# Side-chain substitutions in a minibinder against RecX

The target was regulatory protein RecX from a Cloacimonadota bacterium, or possibly one domain of it: MKLKTIKRTKTTSIVLANDEYWGVLPDKILHFYCSGQLELFEVTDENADKILEEIKKQSWNKLLDHLAYRERSLGECRDFLSNKILLKKELQPLLLEKATSLNFINDARFAELLTEDLLRNFKSRIEIKNKLYAKKINENLISNTIQKKYTYKIANEILEKNIQNAERRYSNLEKNKRDEKILNYLTRKGFTYWEVKEKLGG

The starting design was a 78-residue minibinder: MTLREARRIAKRLRKAIAKAKYGDDGAGDEGGDITRAEFRRNIRKLRKFVKDERSWDTSFARNVLGFIDANPDFDIED

Predicted complex (target, then binder):
């Protein structure tokens, strides 16, 4: 089997096997198989298998690092692997399946935790829906999570907080002009006209 | 326990879990070589940290604890 390497960074290289993109390896690992000279070399099928397994291992390490920062949705992890291209595309789903089987990725858990955080920051239903959608959470899971977490009591607390903040934002205006600005501002944030107008006294 | 220490514990636990399930390929470049006693102790520390610290900044711990909660009979071997 003929391997070709192309510098990617100062310390890593792209690996091609018979002109097929396999992935990326640290140069120090590649030197173990090519006796220090990189670019073009022949390897046994056994060593080629070991090189591909090492590429999978390095890509897996990067996915674990990505997961170590915070909860990640499946869509986020898929995008990470797709953008980094550290392993040929045909094998990337195997890493996602491994992470999911270990429960390191779980979209239901992600949606609940992110929704709880957004509620603590007084976000509207629409703001929460848009955030979860941007994280590639499926529509049914988005709807179910919001329905479960965004109770009537919490909705009132969030609305009151947003009105307080908007009143401070427009505190330099006369009440009539201020109320008009608040209505426009909060309806753009996804609160209904009626619930805002009711809280403003009217 | 500090946020930085909790991140180190969570990283070690993920590697230990992955190594137990997938061998050295799951462990990656390093880590995963902890005793059963260390594993159990670190899980307890991480649960306390998450209980005391409720923020998006601690969500990294949820994927480790999520595995443990989904696999209550799981333990590593010495």

The site was mostly helical. The binder's first helix lay along target W60, A68, L102 and F104, its third helix reached target L67, E71 and N103, and the loop preceding that helix met target R70, F110, L113, L114 and D117.

All structures and binding outcomes here were computed, and none was measured in an assay. Each mutant carried one substitution in the binder and was compared with the baseline, the best design up to that point.

## R7E

In the presence of R7E, predicted binding appeared diminished. From the first helix, binder R7 had donated hydrogen bonds to the backbone of target A68 and Y69, whereas the glutamate found no lasting partner. A carboxylate cannot donate to backbone carbonyls, which probably explained the loss. The starting design remained the baseline.

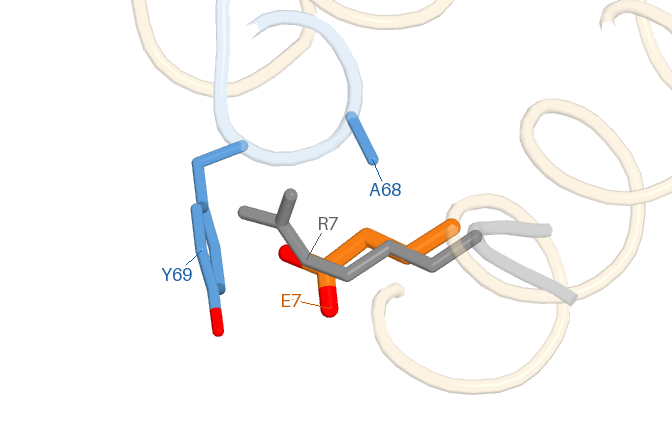
R7E beside target A68 and Y69, with the old side chain in gray, the new one in orange and target residues in blue. These views use one predicted model apiece and draw its polar contacts as dashes; only those that persist from model to model count as bonds in the text.

## F60M

With F60M, predicted binding came out far weaker than for the baseline. The ring of binder F60, in the loop before the third helix, had rested against target A68 and R70. The mutant could not be placed reliably on the target, so its contacts were unreadable. Methionine is hydrophobic but flexible, and perhaps could not stand in for a rigid ring.

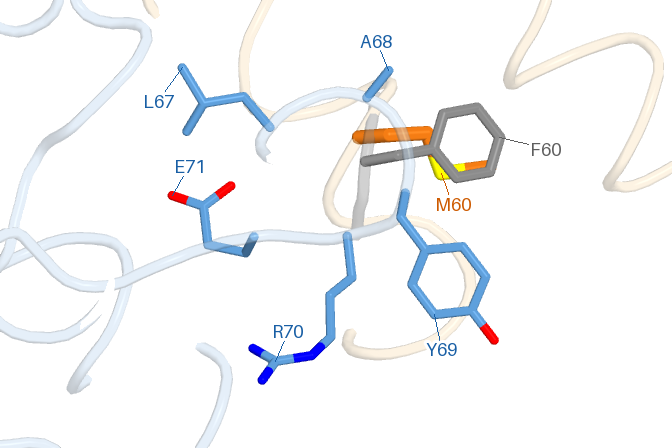
F60M with target L67, A68, Y69, R70 and E71.

## K21R

K21R was tried next, and modelled binding held about steady. Both lysine and arginine at this first-helix position lay against target L102. Each has an aliphatic stem that can cover a leucine, so the choice of charged tip seemed to matter little. The baseline kept its lysine.

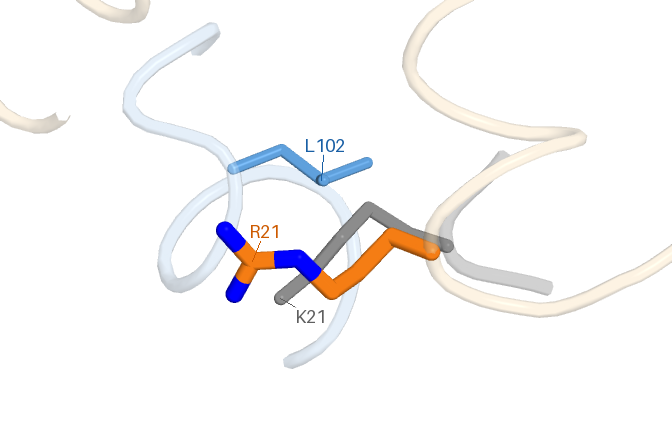
K21R next to target L102.

## W56N

W56N lowered predicted affinity sharply. Binder W56, a loop residue, had nestled among target R70, E71, F110, L113, L114 and D117, and asparagine held on to none of them. The binder shifted, with its K11 and K15 reaching target D65 and L64 while its S59 and R62 lost their packing against target E71 and L113. A small amide was presumably a poor filler for this largely hydrophobic pocket.

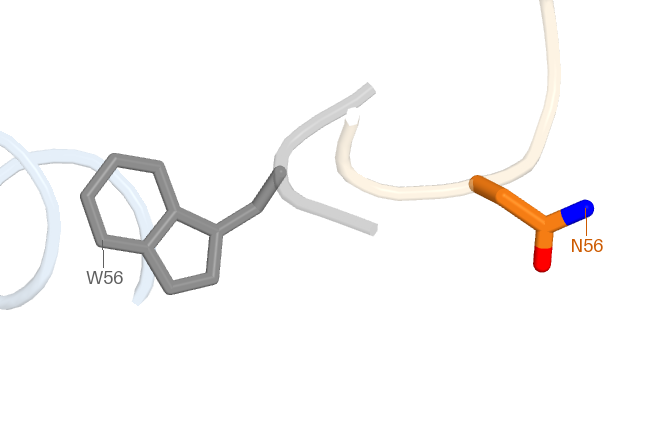
W56N, with the old binder laid onto the new pose and no target residue near enough to draw.

## A27D

The predicted effect of A27D was to weaken binding. Binder A27, in the loop after the first helix, had only grazed target N61, and the aspartate only grazed target K57, forming no salt bridge. Such marginal contacts did not explain the result, and the substitution was dropped.

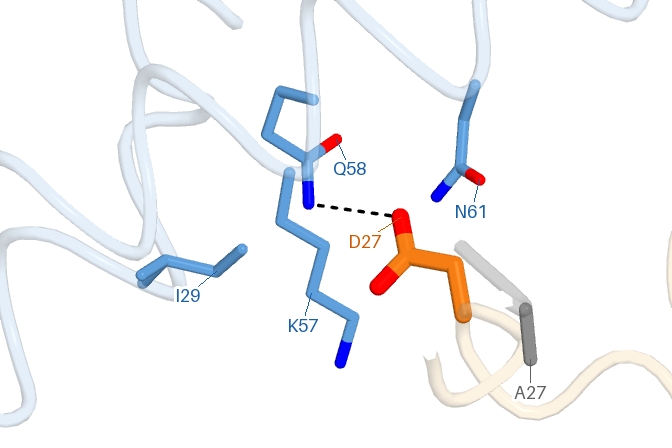
A27D, with the old binder laid onto the new pose, near target I29, K57, Q58 and N61.

## A18L

In the presence of A18L, modelled binding appeared greatly diminished. The methyl of binder A18 had sat against target W60, but leucine met target L102 instead. Nearby, binder R14 moved from target A68 to L64, binder I17 left target F104, and binder Y22 lost its hydrogen bond to target S101. I suspect the larger side chain pushed the first helix out of its seat.

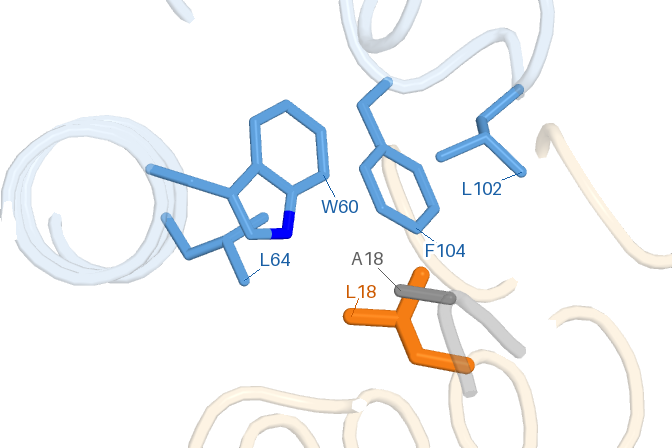
A18L among target W60, L64, L102 and F104.

## W56F

With W56F, computed binding came out stronger than for the baseline. Phenylalanine kept the tryptophan's contacts with target R70, E71, F110, L113, L114 and D117, and its backbone added a hydrogen bond to D117. Binder A70 also came against target N103. Taken with W56N, this suggested that the pocket suited an aromatic ring, and that the smaller ring let the loop settle more snugly. This mutant became the baseline.

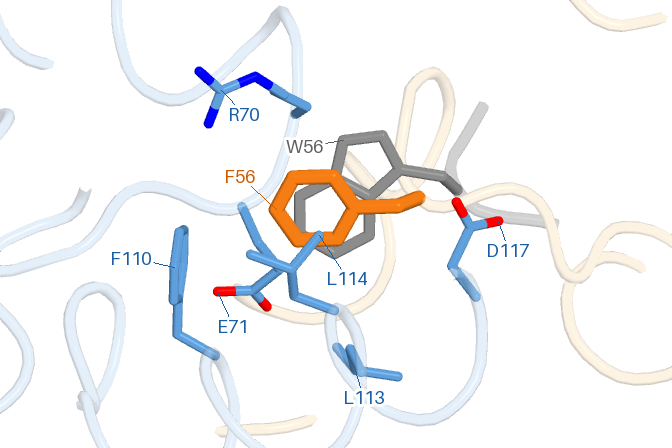
W56F among target R70, E71, F110, L113, L114 and D117.

## D57N

When D57N was tried, modelled binding dropped steeply. Aspartate and asparagine at this loop position both merely brushed target Y69 and R70. The changes were elsewhere: binder K11 gained a salt bridge to target D65, but binder R7 and R14 let go of target A68, and binder I17 of target F104. As the two side chains are nearly the same shape, the charge may have been steadying the loop or complementing target R70.

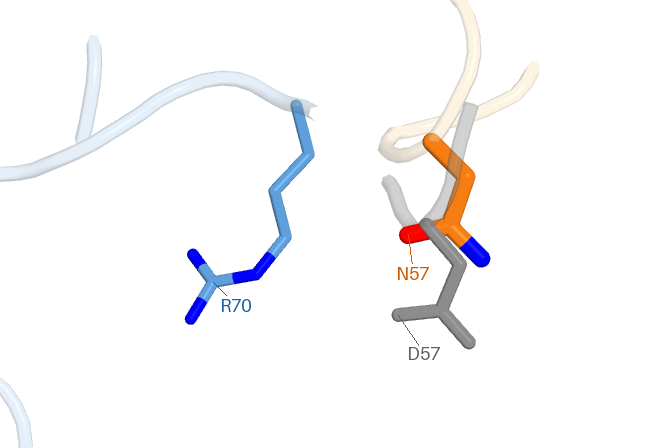
D57N near target R70.

## G28S

G28S left predicted affinity essentially unchanged. Neither glycine nor serine made a persistent target contact from this spot in the loop after the first helix, so there was probably room for either. Binder K11 paired with target D65 and binder A70 left target N103, with no evident net effect. Glycine was retained.

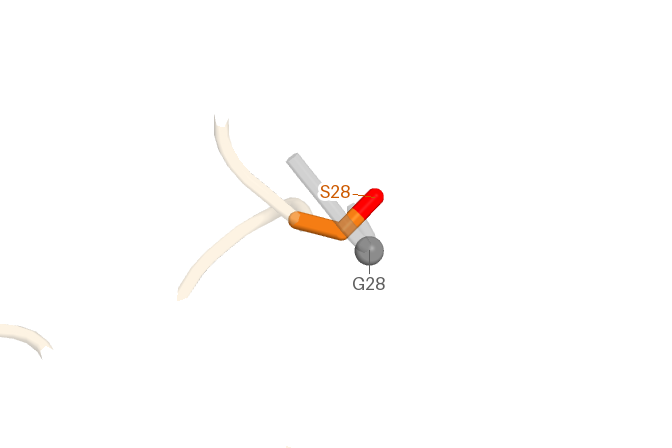
G28S, with no target residue close enough to be shown.

## D57F

What D57F did to modelled binding was weaken it severely. The ring did lie against target R70, which the aspartate had only skimmed. However, binder R7 and R14 again lost target A68, and binder R62 lost its packing against target E71. A similar outcome from two such different neutral replacements pointed to the carboxylate as the useful feature.

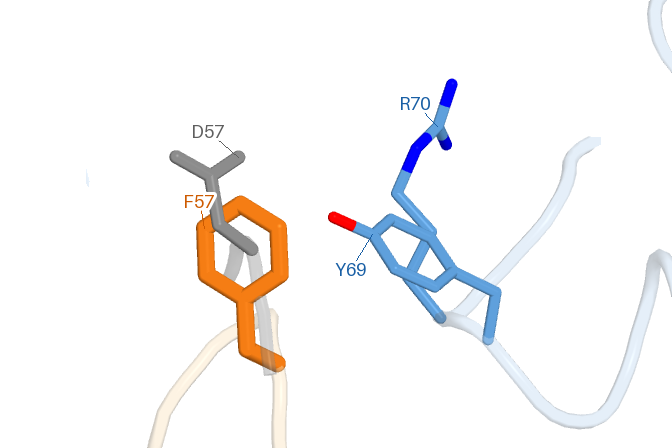
D57F beside target Y69 and R70.

## D25F

In the presence of D25F, predicted binding appeared enhanced. Binder D25, just past the first helix, had formed a salt bridge with target K98. Phenylalanine gave that up and settled among target K56, K57, W60, L95 and K98. Binder Y22 gained contact with target W60 and switched its hydrogen bond from target S101 to the K98 backbone, while binder R14 reached target L64.

Despite its lysines, this patch offered plenty of nonpolar surface in their stems, the indole and the leucine. Burying it was probably worth more than an exposed ion pair. The baseline now carried both W56F and D25F.

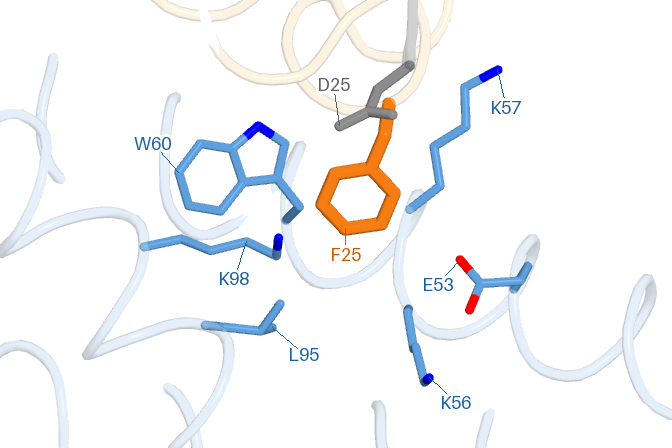
D25F among target E53, K56, K57, W60, L95 and K98.

## Y22F

With Y22F, predicted binding came out weaker than for the baseline. At the end of the first helix, phenylalanine still touched target K98 and L102, but lost the tyrosine's hydrogen bond to the K98 backbone and its contact with target W60. Binder F67 and A70 also slipped off target F104 and N103. The hydroxyl seemed to fix the ring's position, and tyrosine stayed.

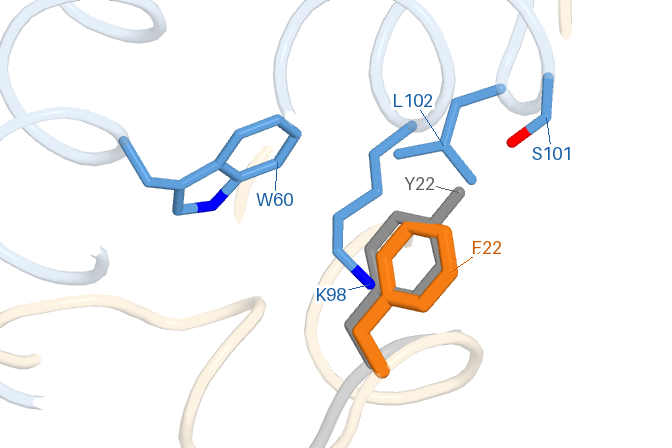
Y22F with target W60, K98, S101 and L102.

## N63K

N63K was tried, and computed binding fell a long way. From the third helix, binder N63 had hydrogen-bonded to the backbone of target L67, bonded through its own backbone to target E71, and leaned on target F104. The lysine mutant had no trustworthy binding pose. A long, charged side chain probably could not fit where the compact amide had.

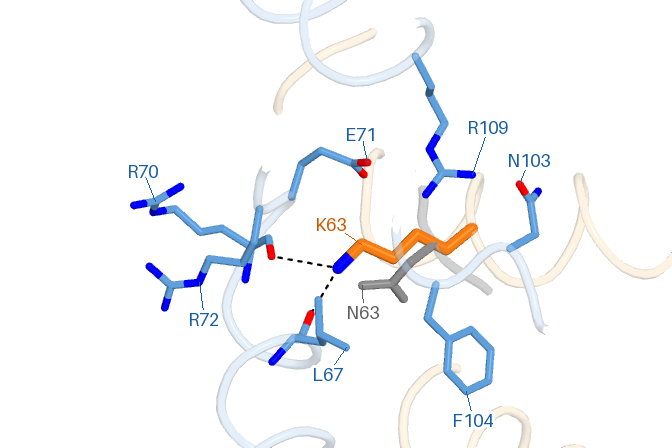
N63K with target L67, R70, E71, R72, N103, F104 and R109.

## R7L

R7L greatly lowered predicted affinity. Leucine made nonpolar contact with target Y69 but could not reproduce the arginine's hydrogen bonds to the backbone of target A68 and Y69. Further away, binder R14, Y22 and F67 lost target L64, W60 and F104, respectively. As with R7E, removing the long hydrogen-bond donor seemed to be the problem.

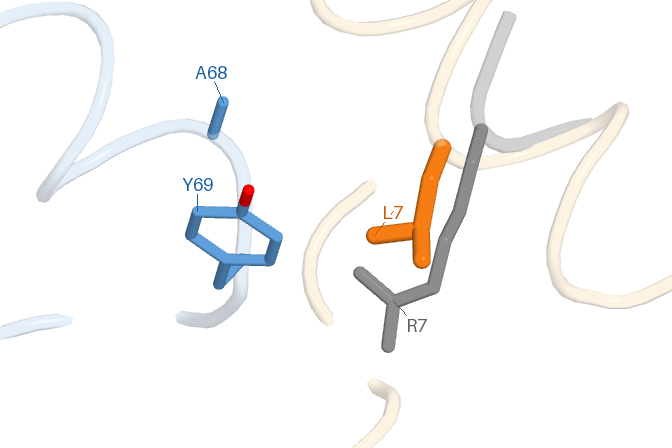
R7L beside target A68 and Y69.

## F60Y

The computed effect of F60Y was to weaken binding heavily. In this baseline, binder F60 made only glancing contact with target A68 through E71. Tyrosine pressed more closely on target Y69 and R70, but binder R7 lost its bond to target A68, binder F56 left target R70, and binder Y22 left target W60. Accommodating the hydroxyl may have displaced the rest of the interface.

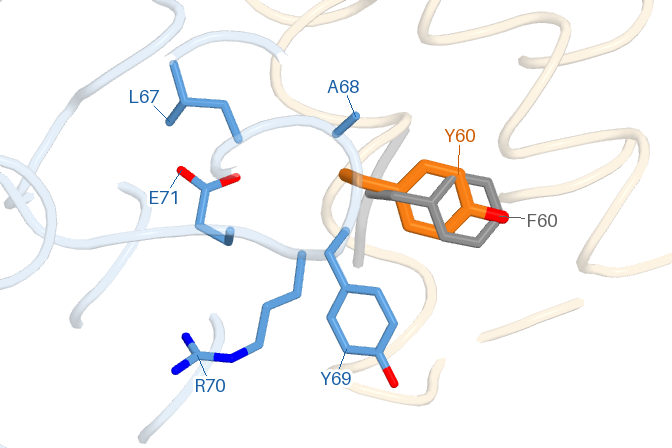
F60Y with target L67, A68, Y69, R70 and E71.

## K21F

In the presence of K21F, predicted binding appeared largely unaffected. The ring covered target L102 as the lysine had, and binder I17 joined it there. Lysine, arginine and phenylalanine all did about equally well, so some nonpolar surface was apparently enough. The baseline was unchanged.

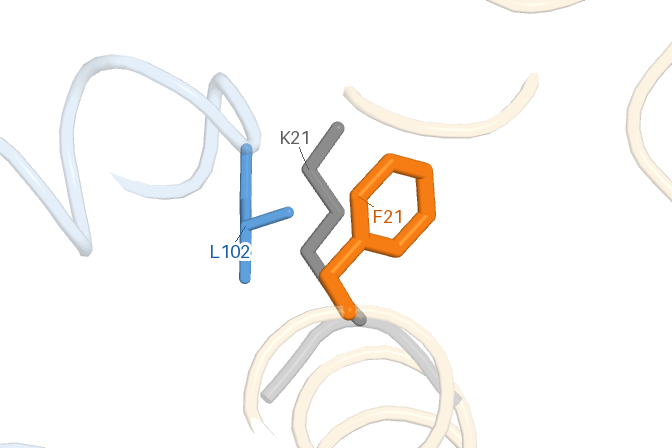
K21F next to target L102.

## F60H

With F60H, modelled binding came out far weaker than for the baseline. Histidine lay against target R70, and binder K11 picked up target D65 and A68, but binder R7, R14 and Y22 lost their hold on target A68, L64 and W60, respectively. With methionine and tyrosine also faring badly, phenylalanine's particular shape and nonpolar character seemed important. Given its light contact with the target, it may have served partly to organize the binder's own loop.

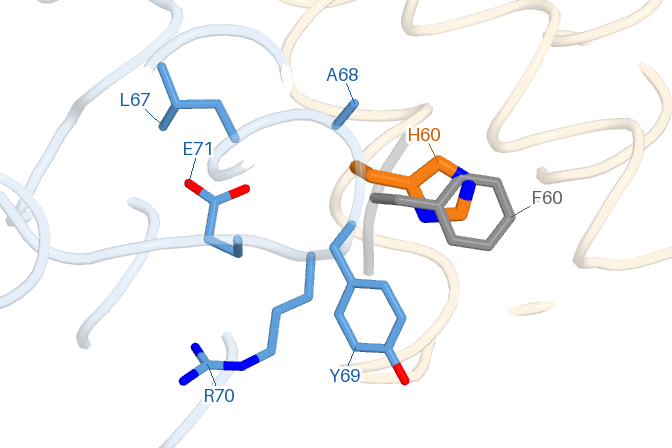
F60H with target L67, A68, Y69, R70 and E71.

## N63W

When N63W was tried, predicted binding dropped sharply. As with lysine, no dependable pose emerged to compare with the asparagine's contacts to target L67, E71 and F104. Both replacements were larger and lacked the amide, so crowding, lost hydrogen bonding or both could have been responsible. Asparagine stayed.

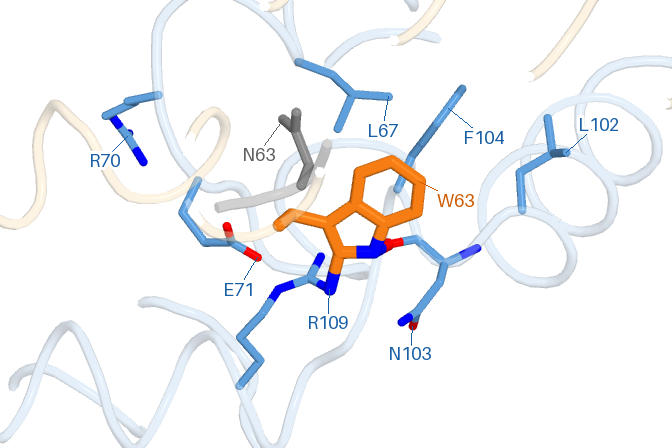
N63W with target L67, R70, E71, L102, N103, F104 and R109.

## The final design and what this target wants

The best design combined W56F and D25F, and was predicted to bind far better than the start, with a confidently modelled interface: MTLREARRIAKRLRKAIAKAKYGDFGAGDEGGDITRAEFRRNIRKLRKFVKDERSFDTSFARNVLGFIDANPDFDIED

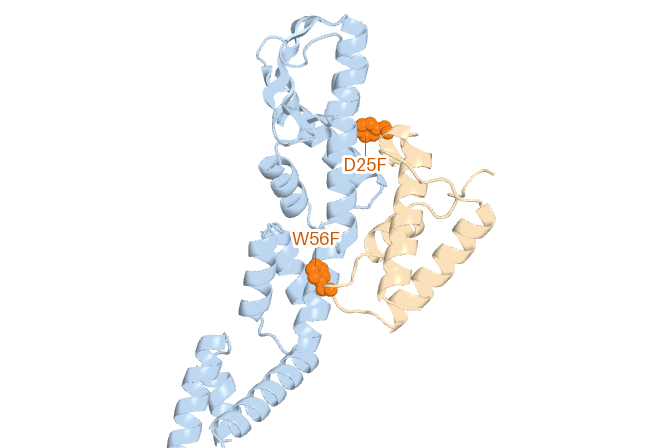
The final complex, with the target in pale blue, the binder in pale orange and the side chains that differ from the start as orange spheres.

The predictions favored aromatic anchors on the binder's loops. Phenylalanine at 56 filled the pocket around target F110, L113 and L114, and phenylalanine at 25 covered target W60, L95 and the neighboring lysine stems. Between them, binder R14, I17 and F67 lay across target F104, although those positions were never varied.

The predictions also favored polar groups that reach the target's backbone: binder R7 for A68 and Y69, Y22 for K98, and N63 for L67. Binder A18 did better small, D57 negatively charged and F60 as phenylalanine, even though all three made little direct contact in the final design. Position 21 tolerated varied side chains, and position 28 accepted serine.

In these predictions, the things to avoid were extra bulk at binder 18 or 63, a small polar residue at 56, aspartate at 27, and loss of the hydrogen-bond donors at 7 and 22. Closer contact at one position, as with D57F, R7L and F60Y, was no predicted gain when the rest of the interface loosened.